# Exploring an antibody interface with Gar1

The target is the H/ACA RNA-protein complex protein Gar1 from a Nitrososphaeria archaeon.

Target sequence: MGAEHAGEILKREELEPLGELFRLLPRTGVLRGNKMPELGEEVYTKDGRSIGYVSDVFGPINGFYIVVRLTSELQELERGSILYRKAGRGQPDPRTPA

Starting antibody Fv, numbered sequentially along each chain: VH: EVQLVESGGGLVQPGRSLTLSCGASGFTFSSDPMHWVRQAPGKGLEWVSGIDQDGSNTGYADSVKGRFIISRDNAKNSLYLHMRSLTAEDTALYYCAKLYAYDIEKPDDTDYWGQGTLVTVSS VL: QSVLTQPPSVSAAPGQKVAISCSGSTSNIGAMLVSWYQQFPGTAPKLLLYDDDKRASGIPDRFSGSKSGTSATLGITGLQTGDEAVYFCSTVDARLRAMLFGGGTKLTVL

The two are predicted to dock like this:
Amino acid sequence: MGAEHAGEILKREELEPLGELFRLLPRTGVLRGNKMPELGEEVYTKDGRSIGYVSDVFGPINGFYIVVRLTSELQELERGSILYRKAGRGQPDPRTPA
Amino acid sequence: EVQLVESGGGLVQPGRSLTLSCGASGFTFSSDPMHWVRQAPGKGLEWVSGIDQDGSNTGYADSVKGRFIISRDNAKNSLYLHMRSLTAEDTALYYCAKLYAYDIEKPDDTDYWGQGTLVTVSS
Amino acid sequence: QSVLTQPPSVSAAPGQKVAISCSGSTSNIGAMLVSWYQQFPGTAPKLLLYDDDKRASGIPDRFSGSKSGTSATLGITGLQTGDEAVYFCSTVDARLRAMLFGGGTKLTVL
């Protein structure tokens, strides 16, 4: 009956930083970052839990801001929190060679 | 030692075009967004345009949008500003700049500016 | 008429302090982070403060920044004659999608 809401929990190695939470509004977080995201891209906490998606990007190349529509009721978000995207753009190797 | 050296300025008639160049050295040019900022004589600073690391994203002030084109050639460590349809309001000293940019991975970022190249638009 | 408004000049004696204001709107200072630049005559500007209140490398702590509402303030204490310069505030405007500079404030130390 109800929609499956068990969110995907990503492992630390599947995350890369998207931006730093700069402003928190009702249902909206504004991040600052220097890596351009795609609209609709899913956004995660450091624990790998989905909290929302990218709804807008604005500002100059050297200081653009990422608007995140928050779809989860996370009570521990505050200014300065780092939020994450799925790793896969320039996919890093999480292990040392060997 | 970081250096940014602008060139290509001069006296030009209204309606004409001009291309400015900026040569960069002393840092990894391809790792940073770059900007043009201008300053009319005796006036304040005005951001003109910016371009990201690989040139895929650009931005322009409304006053120059549609007339100016920013570009970069990372193999030559060079930044360019192609200016069309110049008017007297474009008269200024044009700075090539690497401005402070937030980067989680580079916490000690700062700015670098060239000496500027003067563009005078007059009949 | 600059979108970011600064007083054209301020002055004070050596050893004193000054505050330089920068007034904007909800789409720029009220929403975004502020930087400050110092420009000496005949030279390029240099970053002084960023992220509202953080000092650039090598800037002494007698330079400070603060923000309230849609207004930002650069504070300078222990004024020295070497502080004579033009000071610009700067931020992003979300509505204009552009970087802005204030009109600049000339500091005279007498």

All structures and binding effects here are computed estimates, and confirming them would take experiments.

## Round 1: VH Y102E

What happens when glutamate replaces VH Tyr102 in CDR-H3?

Result: The variant is predicted to bind far worse than the starting design. The tyrosine hydrogen-bonds to Gar1 Glu20 and rests against the target's Glu20, Arg32 and Gly33. With glutamate, no reliable binding pose emerges, plausibly because the ring is gone and a negative charge would face another.

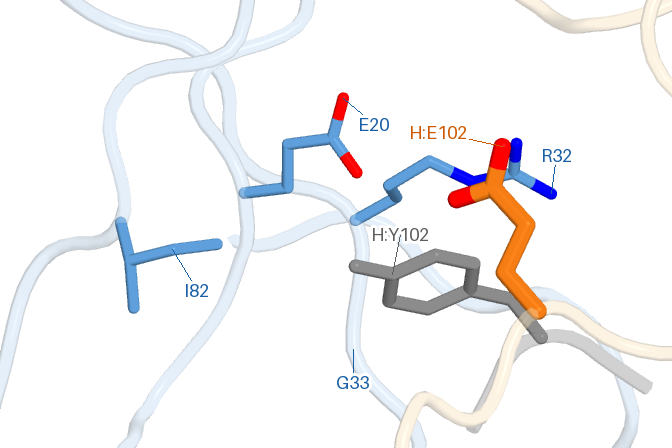
VH Y102E overlaid on the earlier pose, with the old side chain gray, the new one orange, and Gar1 Glu20, Arg32, Gly33 and Ile82 blue. Dashes in these pictures mark polar contacts in a single prediction; a bond that most other predictions lack is treated as absent in the text.

## Round 2: VH Y102R

How does a positive charge fare at the same position?

Result: Arginine scores below the starting tyrosine. It could in principle pair with Gar1 Glu20, but it would also approach the target's positive Arg32 and offers no aromatic ring. The complex is too uncertain to check this explanation.

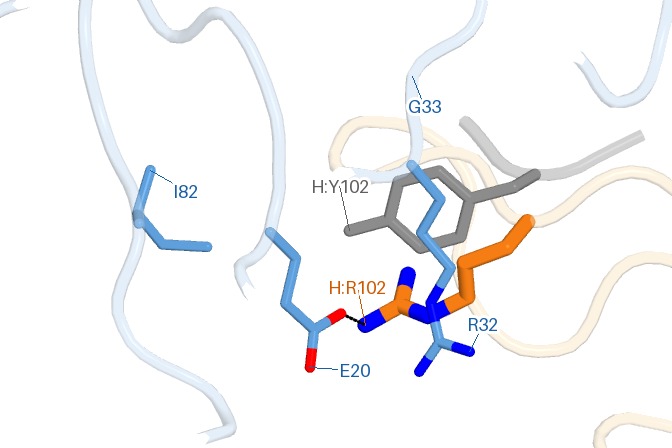
VH Y102R beside Gar1 Glu20, Arg32, Gly33 and Ile82.

## Round 3: VH I51V

What does shortening VH Ile51 in CDR-H2 to valine do?

Result: The prediction is essentially unchanged, and isoleucine stays. Either residue only grazes Gar1 Ile61, so the missing methyl group probably matters little. Elsewhere, VH Ile104 loses its contact with Gar1 Ile82 at no evident cost.

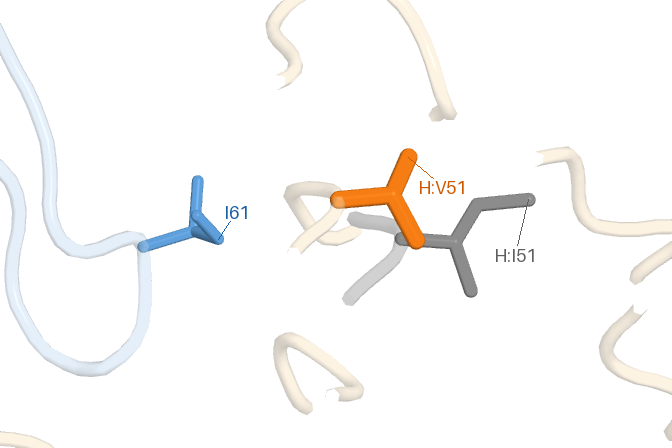
VH I51V near Gar1 Ile61.

## Round 4: VH Y102H

How does histidine compare with tyrosine at VH 102?

Result: The two score about level, so tyrosine remains. Histidine preserves the hydrogen bond to Gar1 Glu20 and the packing against Gar1 Arg32. This suggests that the site suits a flat ring with a polar group, which both residues supply.

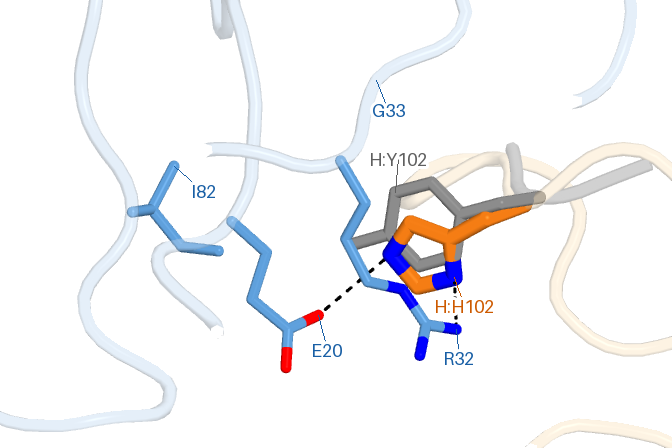
VH Y102H with Gar1 Glu20, Arg32, Gly33 and Ile82.

## Round 5: VL M99Q

What follows from exchanging VL Met99 in CDR-L3 for glutamine?

Result: The modelled interface improves, and this becomes the best design so far. Both side chains merely brush Gar1 Pro60 and Asn62, so the contacts do not explain the gain. A polar amide may be more comfortable than methionine beside this target loop.

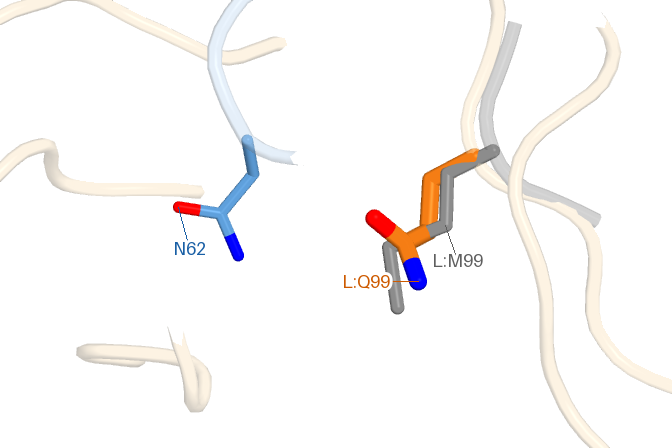
VL M99Q near Gar1 Asn62, with the old binder overlaid on the new pose.

## Round 6: VH I51F

With VL M99Q carried forward, what does phenylalanine do at VH 51?

Result: It comes out far behind in the prediction. The isoleucine hardly reaches Gar1 Ile61, yet the variant cannot be placed on the target with confidence. Since valine is tolerated, the likely problem is bulk: a ring may crowd the antibody's own structure beneath CDR-H2.

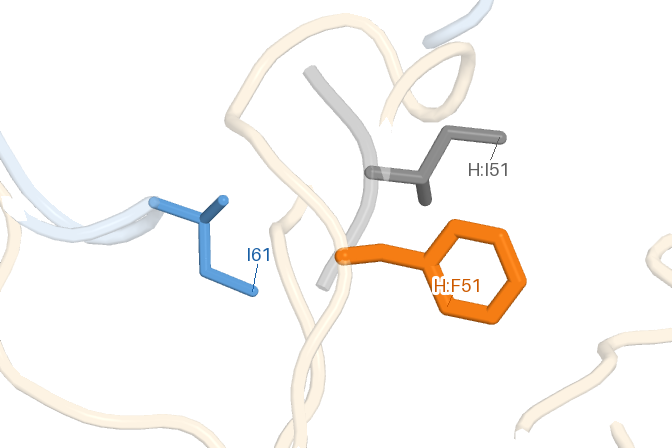
VH I51F beside Gar1 Ile61.

## Round 7: VH A101P

How does CDR-H3 respond to proline in place of VH Ala101?

Result: The design is predicted to bind worse. Alanine lightly touches Gar1 Asn62, and proline only skims the target's Asn34 and Asn62. VH Ile104 gains packing against Gar1 Pro17, but VH Asp103 loses its hydrogen bond to Gar1 Asn34. Proline's restricted backbone may reshape the loop.

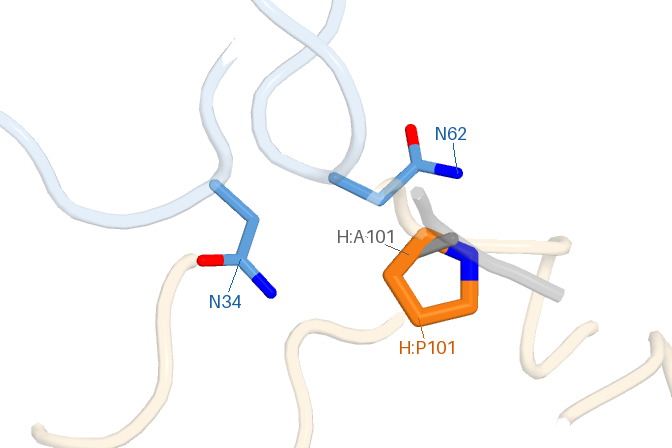
VH A101P with Gar1 Asn34 and Asn62.

## Round 8: VL R97M

What is the effect of changing VL Arg97 in CDR-L3 to methionine?

Result: The variant scores below the best design so far. Arginine hydrogen-bonds to the backbone of Gar1 Gly59, whereas methionine, which has no side-chain donor, simply lies against that residue. The lost bond probably outweighs a new contact between VH Ile104 and Gar1 Pro17.

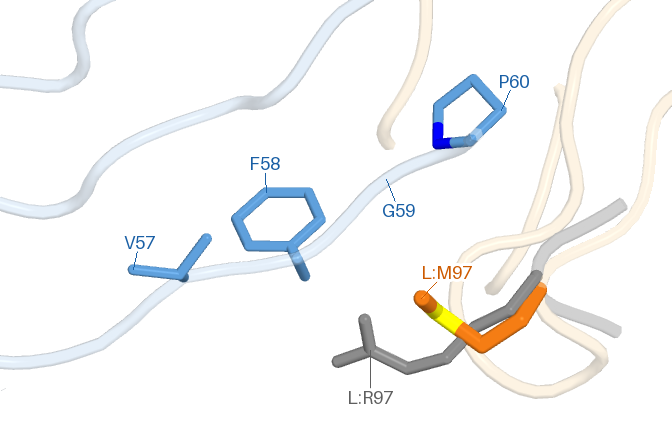
VL R97M alongside Gar1 Val57, Phe58, Gly59 and Pro60.

## Round 9: VH Y102P

What if VH Tyr102 becomes proline?

Result: The modelled interface deteriorates sharply, leaving no dependable pose. Proline is unlikely to reproduce tyrosine's hydrogen bond to Gar1 Glu20 or its broad contact with Gar1 Arg32, and it may also distort CDR-H3.

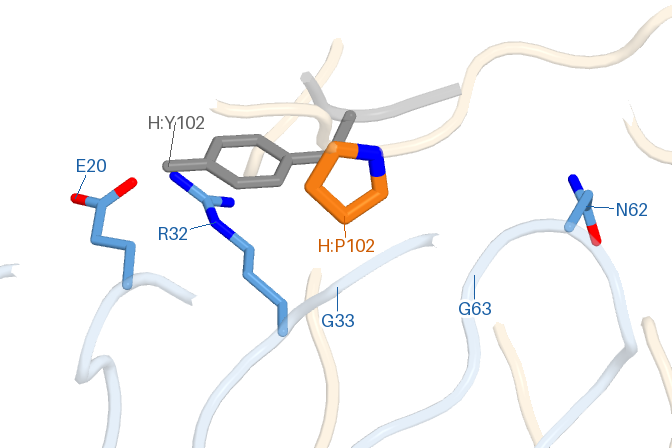
VH Y102P near Gar1 Glu20, Arg32, Gly33, Asn62 and Gly63.

## Round 10: VH Y102L

Where does leucine at VH 102 leave the design?

Result: Predicted binding is far worse, and the antibody's placement is uncertain. Leucine is hydrophobic but has neither a flat face for Gar1 Arg32 nor a donor for Gar1 Glu20. Set beside histidine, it suggests that nonpolar bulk alone is insufficient here.

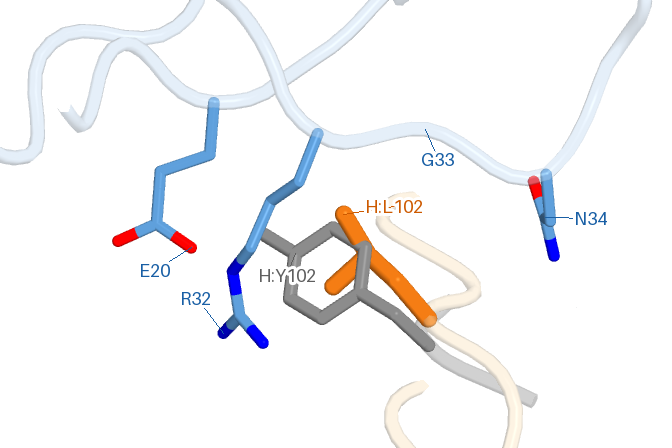
VH Y102L with Gar1 Glu20, Arg32, Gly33 and Asn34.

## Round 11: VH P33F

What happens when phenylalanine replaces VH Pro33 in CDR-H1?

Result: The variant comes out far ahead in the prediction and becomes the best design so far. Proline rests on Gar1 Ile61. With phenylalanine the pose shifts, and the ring lies against the target's Asn34, Pro60, Gly63 and Phe64.

Gar1 Ile61 now meets framework residue VH Trp47, and its backbone hydrogen-bonds to VH His35, while VH Asp52 reaches Gar1 Phe64. In exchange, VH His35 leaves Gar1 Asn62, VL Val92 leaves Gar1 Pro60, and VH Tyr102 loses its hydrogen bond to Gar1 Glu20. A snugger fit around the target loop appears to more than repay these losses.

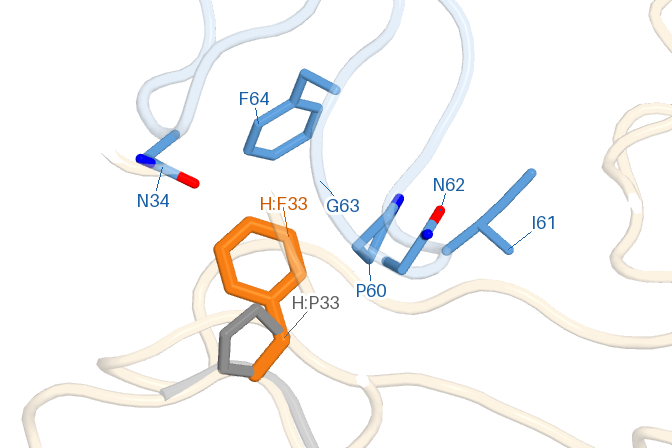
VH P33F with Gar1 Asn34 and Pro60 through Phe64, the old binder overlaid on the new pose.

## Round 12: VL D93N

With VH P33F also carried forward, what does asparagine do in place of VL Asp93?

Result: It scores far below aspartate and yields no trustworthy pose. VL Asp93 has no stable contact with Gar1, so the interface offers no direct explanation. Its charge may help hold CDR-L3 in shape.

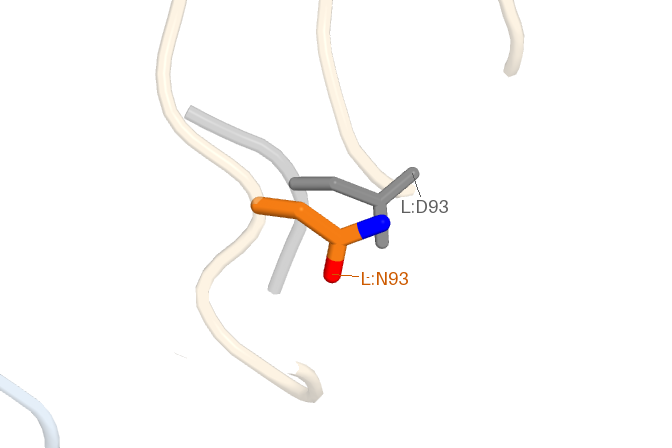
VL D93N overlaid on the earlier pose, with no Gar1 residue close enough to draw.

## Round 13: VH N57L

How does leucine fare in place of VH Asn57 in CDR-H2?

Result: The design is predicted to bind much worse. Asparagine sits against Gar1 Pro60 and Phe64, but leucine meets Gar1 Met36 in a shifted pose. VH Phe33 trades the target's Pro60 and Gly63 for Ile61 and Asn62. VH His35 returns to Gar1 Asn62 and loses its bond to the Gar1 Ile61 backbone. The new hydrophobic contact seems to come at the expense of the arrangement gained in round 11.

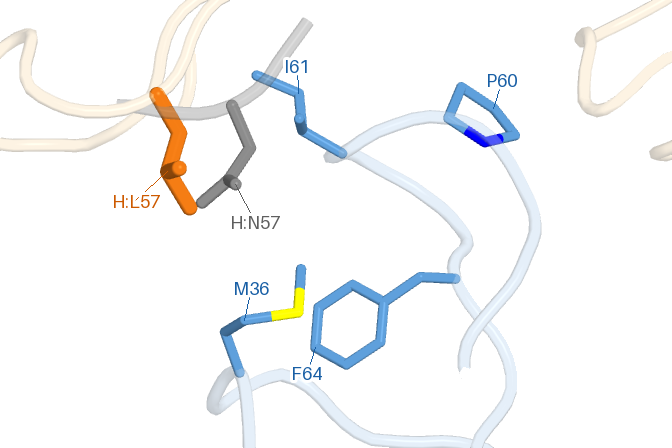
VH N57L among Gar1 Met36, Pro60, Ile61 and Phe64.

## Round 14: VH D52W

What comes of replacing VH Asp52 in CDR-H2 with tryptophan?

Result: The modelled interface deteriorates greatly. Aspartate contacts Gar1 Pro60 and Phe64, while tryptophan spans the target's Met36, Gly59 and Phe64. New interactions include a salt bridge from VH Glu105 to Gar1 Lys35 and a hydrogen bond from VL Gln99 to Gar1 Asn62.

However, VH Phe33 parts from Gar1 Asn34, and VH Asn57 from Gar1 Pro60 and Phe64. The large ring probably displaces packing worth more than the interactions it adds.

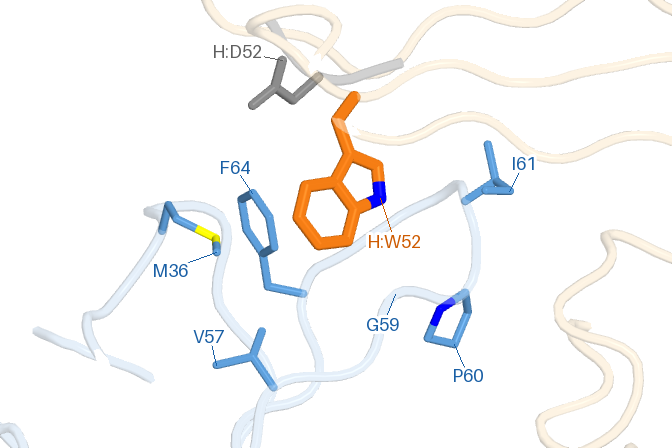
VH D52W with Gar1 Met36, Val57, Gly59, Pro60, Ile61 and Phe64.

## Round 15: VH D52N

What does asparagine do at that same position?

Result: The prediction holds about steady, and aspartate is retained. Asparagine stays against Gar1 Phe64, though no longer against Gar1 Pro60. Together with the tryptophan result, this implies that compact size matters more here than charge.

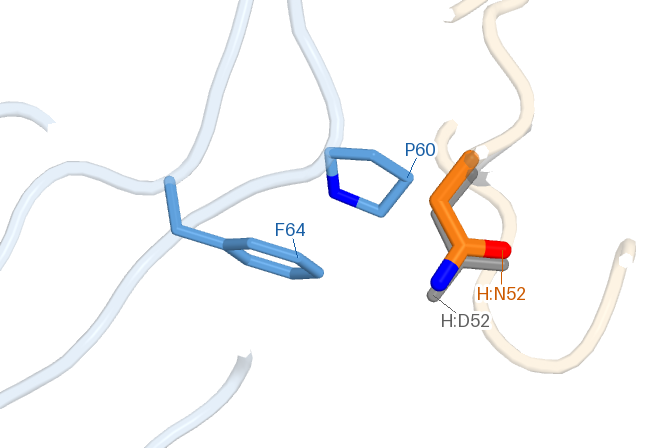
VH D52N beside Gar1 Pro60 and Phe64.

## Round 16: VL M32A

How does the design respond to alanine at VL Met32 in CDR-L1?

Result: It falls far behind in the prediction. Methionine's flexible, nonpolar side chain nestles against an aromatic patch formed by Gar1 Phe22, Phe58 and Tyr65. Alanine is presumably too short to cover this patch, and no convincing pose is found.

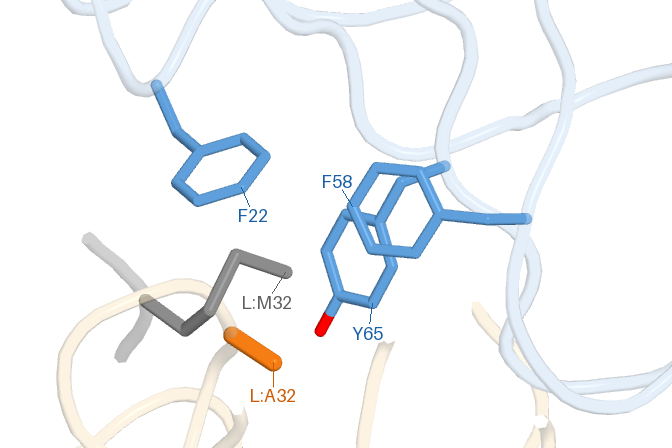
VL M32A with Gar1 Phe22, Phe58 and Tyr65.

## Round 17: VH A101S

What is the effect of adding a hydroxyl to VH Ala101, making it serine?

Result: Serine scores far below alanine. Alanine sits against Gar1 Asn62, which serine scarcely reaches. VH Tyr102 regains its bond to Gar1 Glu20, but VH His35 and VH Gln53 lose their hydrogen bonds to the target backbone at Ile61 and Asn34, respectively. VL Lys54 also comes near the like-charged Gar1 Arg32. The hydroxyl may be hard to accommodate, unsettling contacts well beyond its own position.

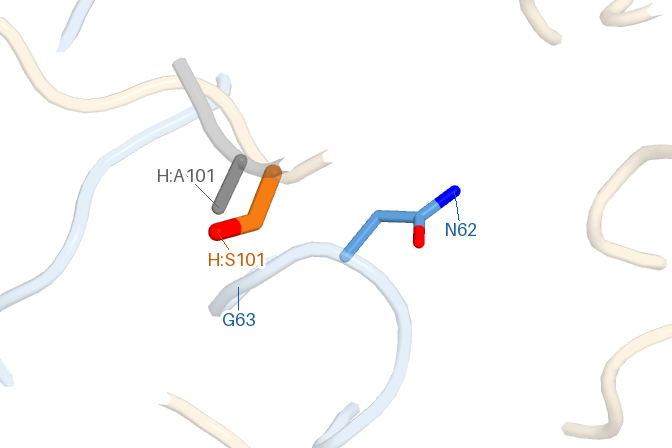
VH A101S near Gar1 Asn62 and Gly63.

## Round 18: VH N57V

How does valine compare with asparagine at VH 57?

Result: Valine is predicted to bind far worse. Its pose is too uncertain to show what becomes of asparagine's contacts with Gar1 Pro60 and Phe64. As leucine fares similarly, the position seems to prefer a planar, polar amide to a branched hydrocarbon.

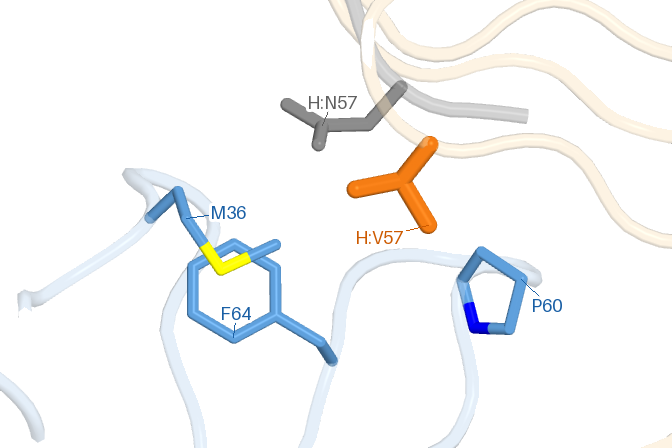
VH N57V with Gar1 Met36, Pro60 and Phe64.

## The final design: VH P33F and VL M99Q

The best design overall, from round 11, carries both substitutions and is predicted to bind far better than the start, with a confidently modelled interface.

Final sequences: VH: EVQLVESGGGLVQPGRSLTLSCGASGFTFSSDFMHWVRQAPGKGLEWVSGIDQDGSNTGYADSVKGRFIISRDNAKNSLYLHMRSLTAEDTALYYCAKLYAYDIEKPDDTDYWGQGTLVTVSS VL: QSVLTQPPSVSAAPGQKVAISCSGSTSNIGAMLVSWYQQFPGTAPKLLLYDDDKRASGIPDRFSGSKSGTSATLGITGLQTGDEAVYFCSTVDARLRAQLFGGGTKLTVL

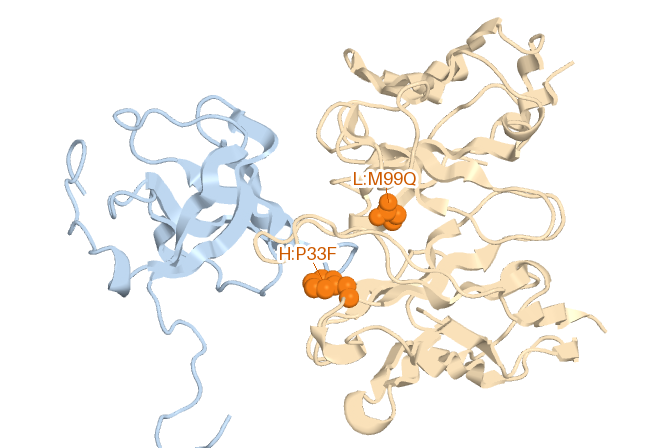
The whole final complex, with Gar1 pale blue, the antibody pale orange, and the VH P33F and VL M99Q side chains as orange spheres.

## What Gar1 wants from a binder

The predictions favor a close fit around Gar1 Pro60 through Phe64. Phenylalanine at VH 33 lies against this stretch, supported by compact aspartate or asparagine at VH 52, asparagine at VH 57 and alanine at VH 101. VH His35 hydrogen-bonds to the backbone of Gar1 Ile61, and VH Trp47 and the favored glutamine at VL 99 also contact that residue in the final model.

On the target's strands, they favor a long nonpolar side chain at VL 32 for the aromatic patch, and tyrosine or histidine at VH 102 against Gar1 Arg32, though histidine is tested only before the pose shifts. Arginine is preferred at VL 97, where it ends up forming a salt bridge with Gar1 Asp56 and a hydrogen bond to the Gar1 Val57 backbone. VL Asp51 pairs with Gar1 Arg32, but no substitution tests its contribution.

The predictions disfavor bulky rings at VH 51 or 52, branched hydrophobic residues at VH 57, proline or serine at VH 101, and every nonaromatic residue tried at VH 102. They also argue against trimming VL Met32 to alanine, or replacing VL Asp93 with asparagine even though it has no steady target contact.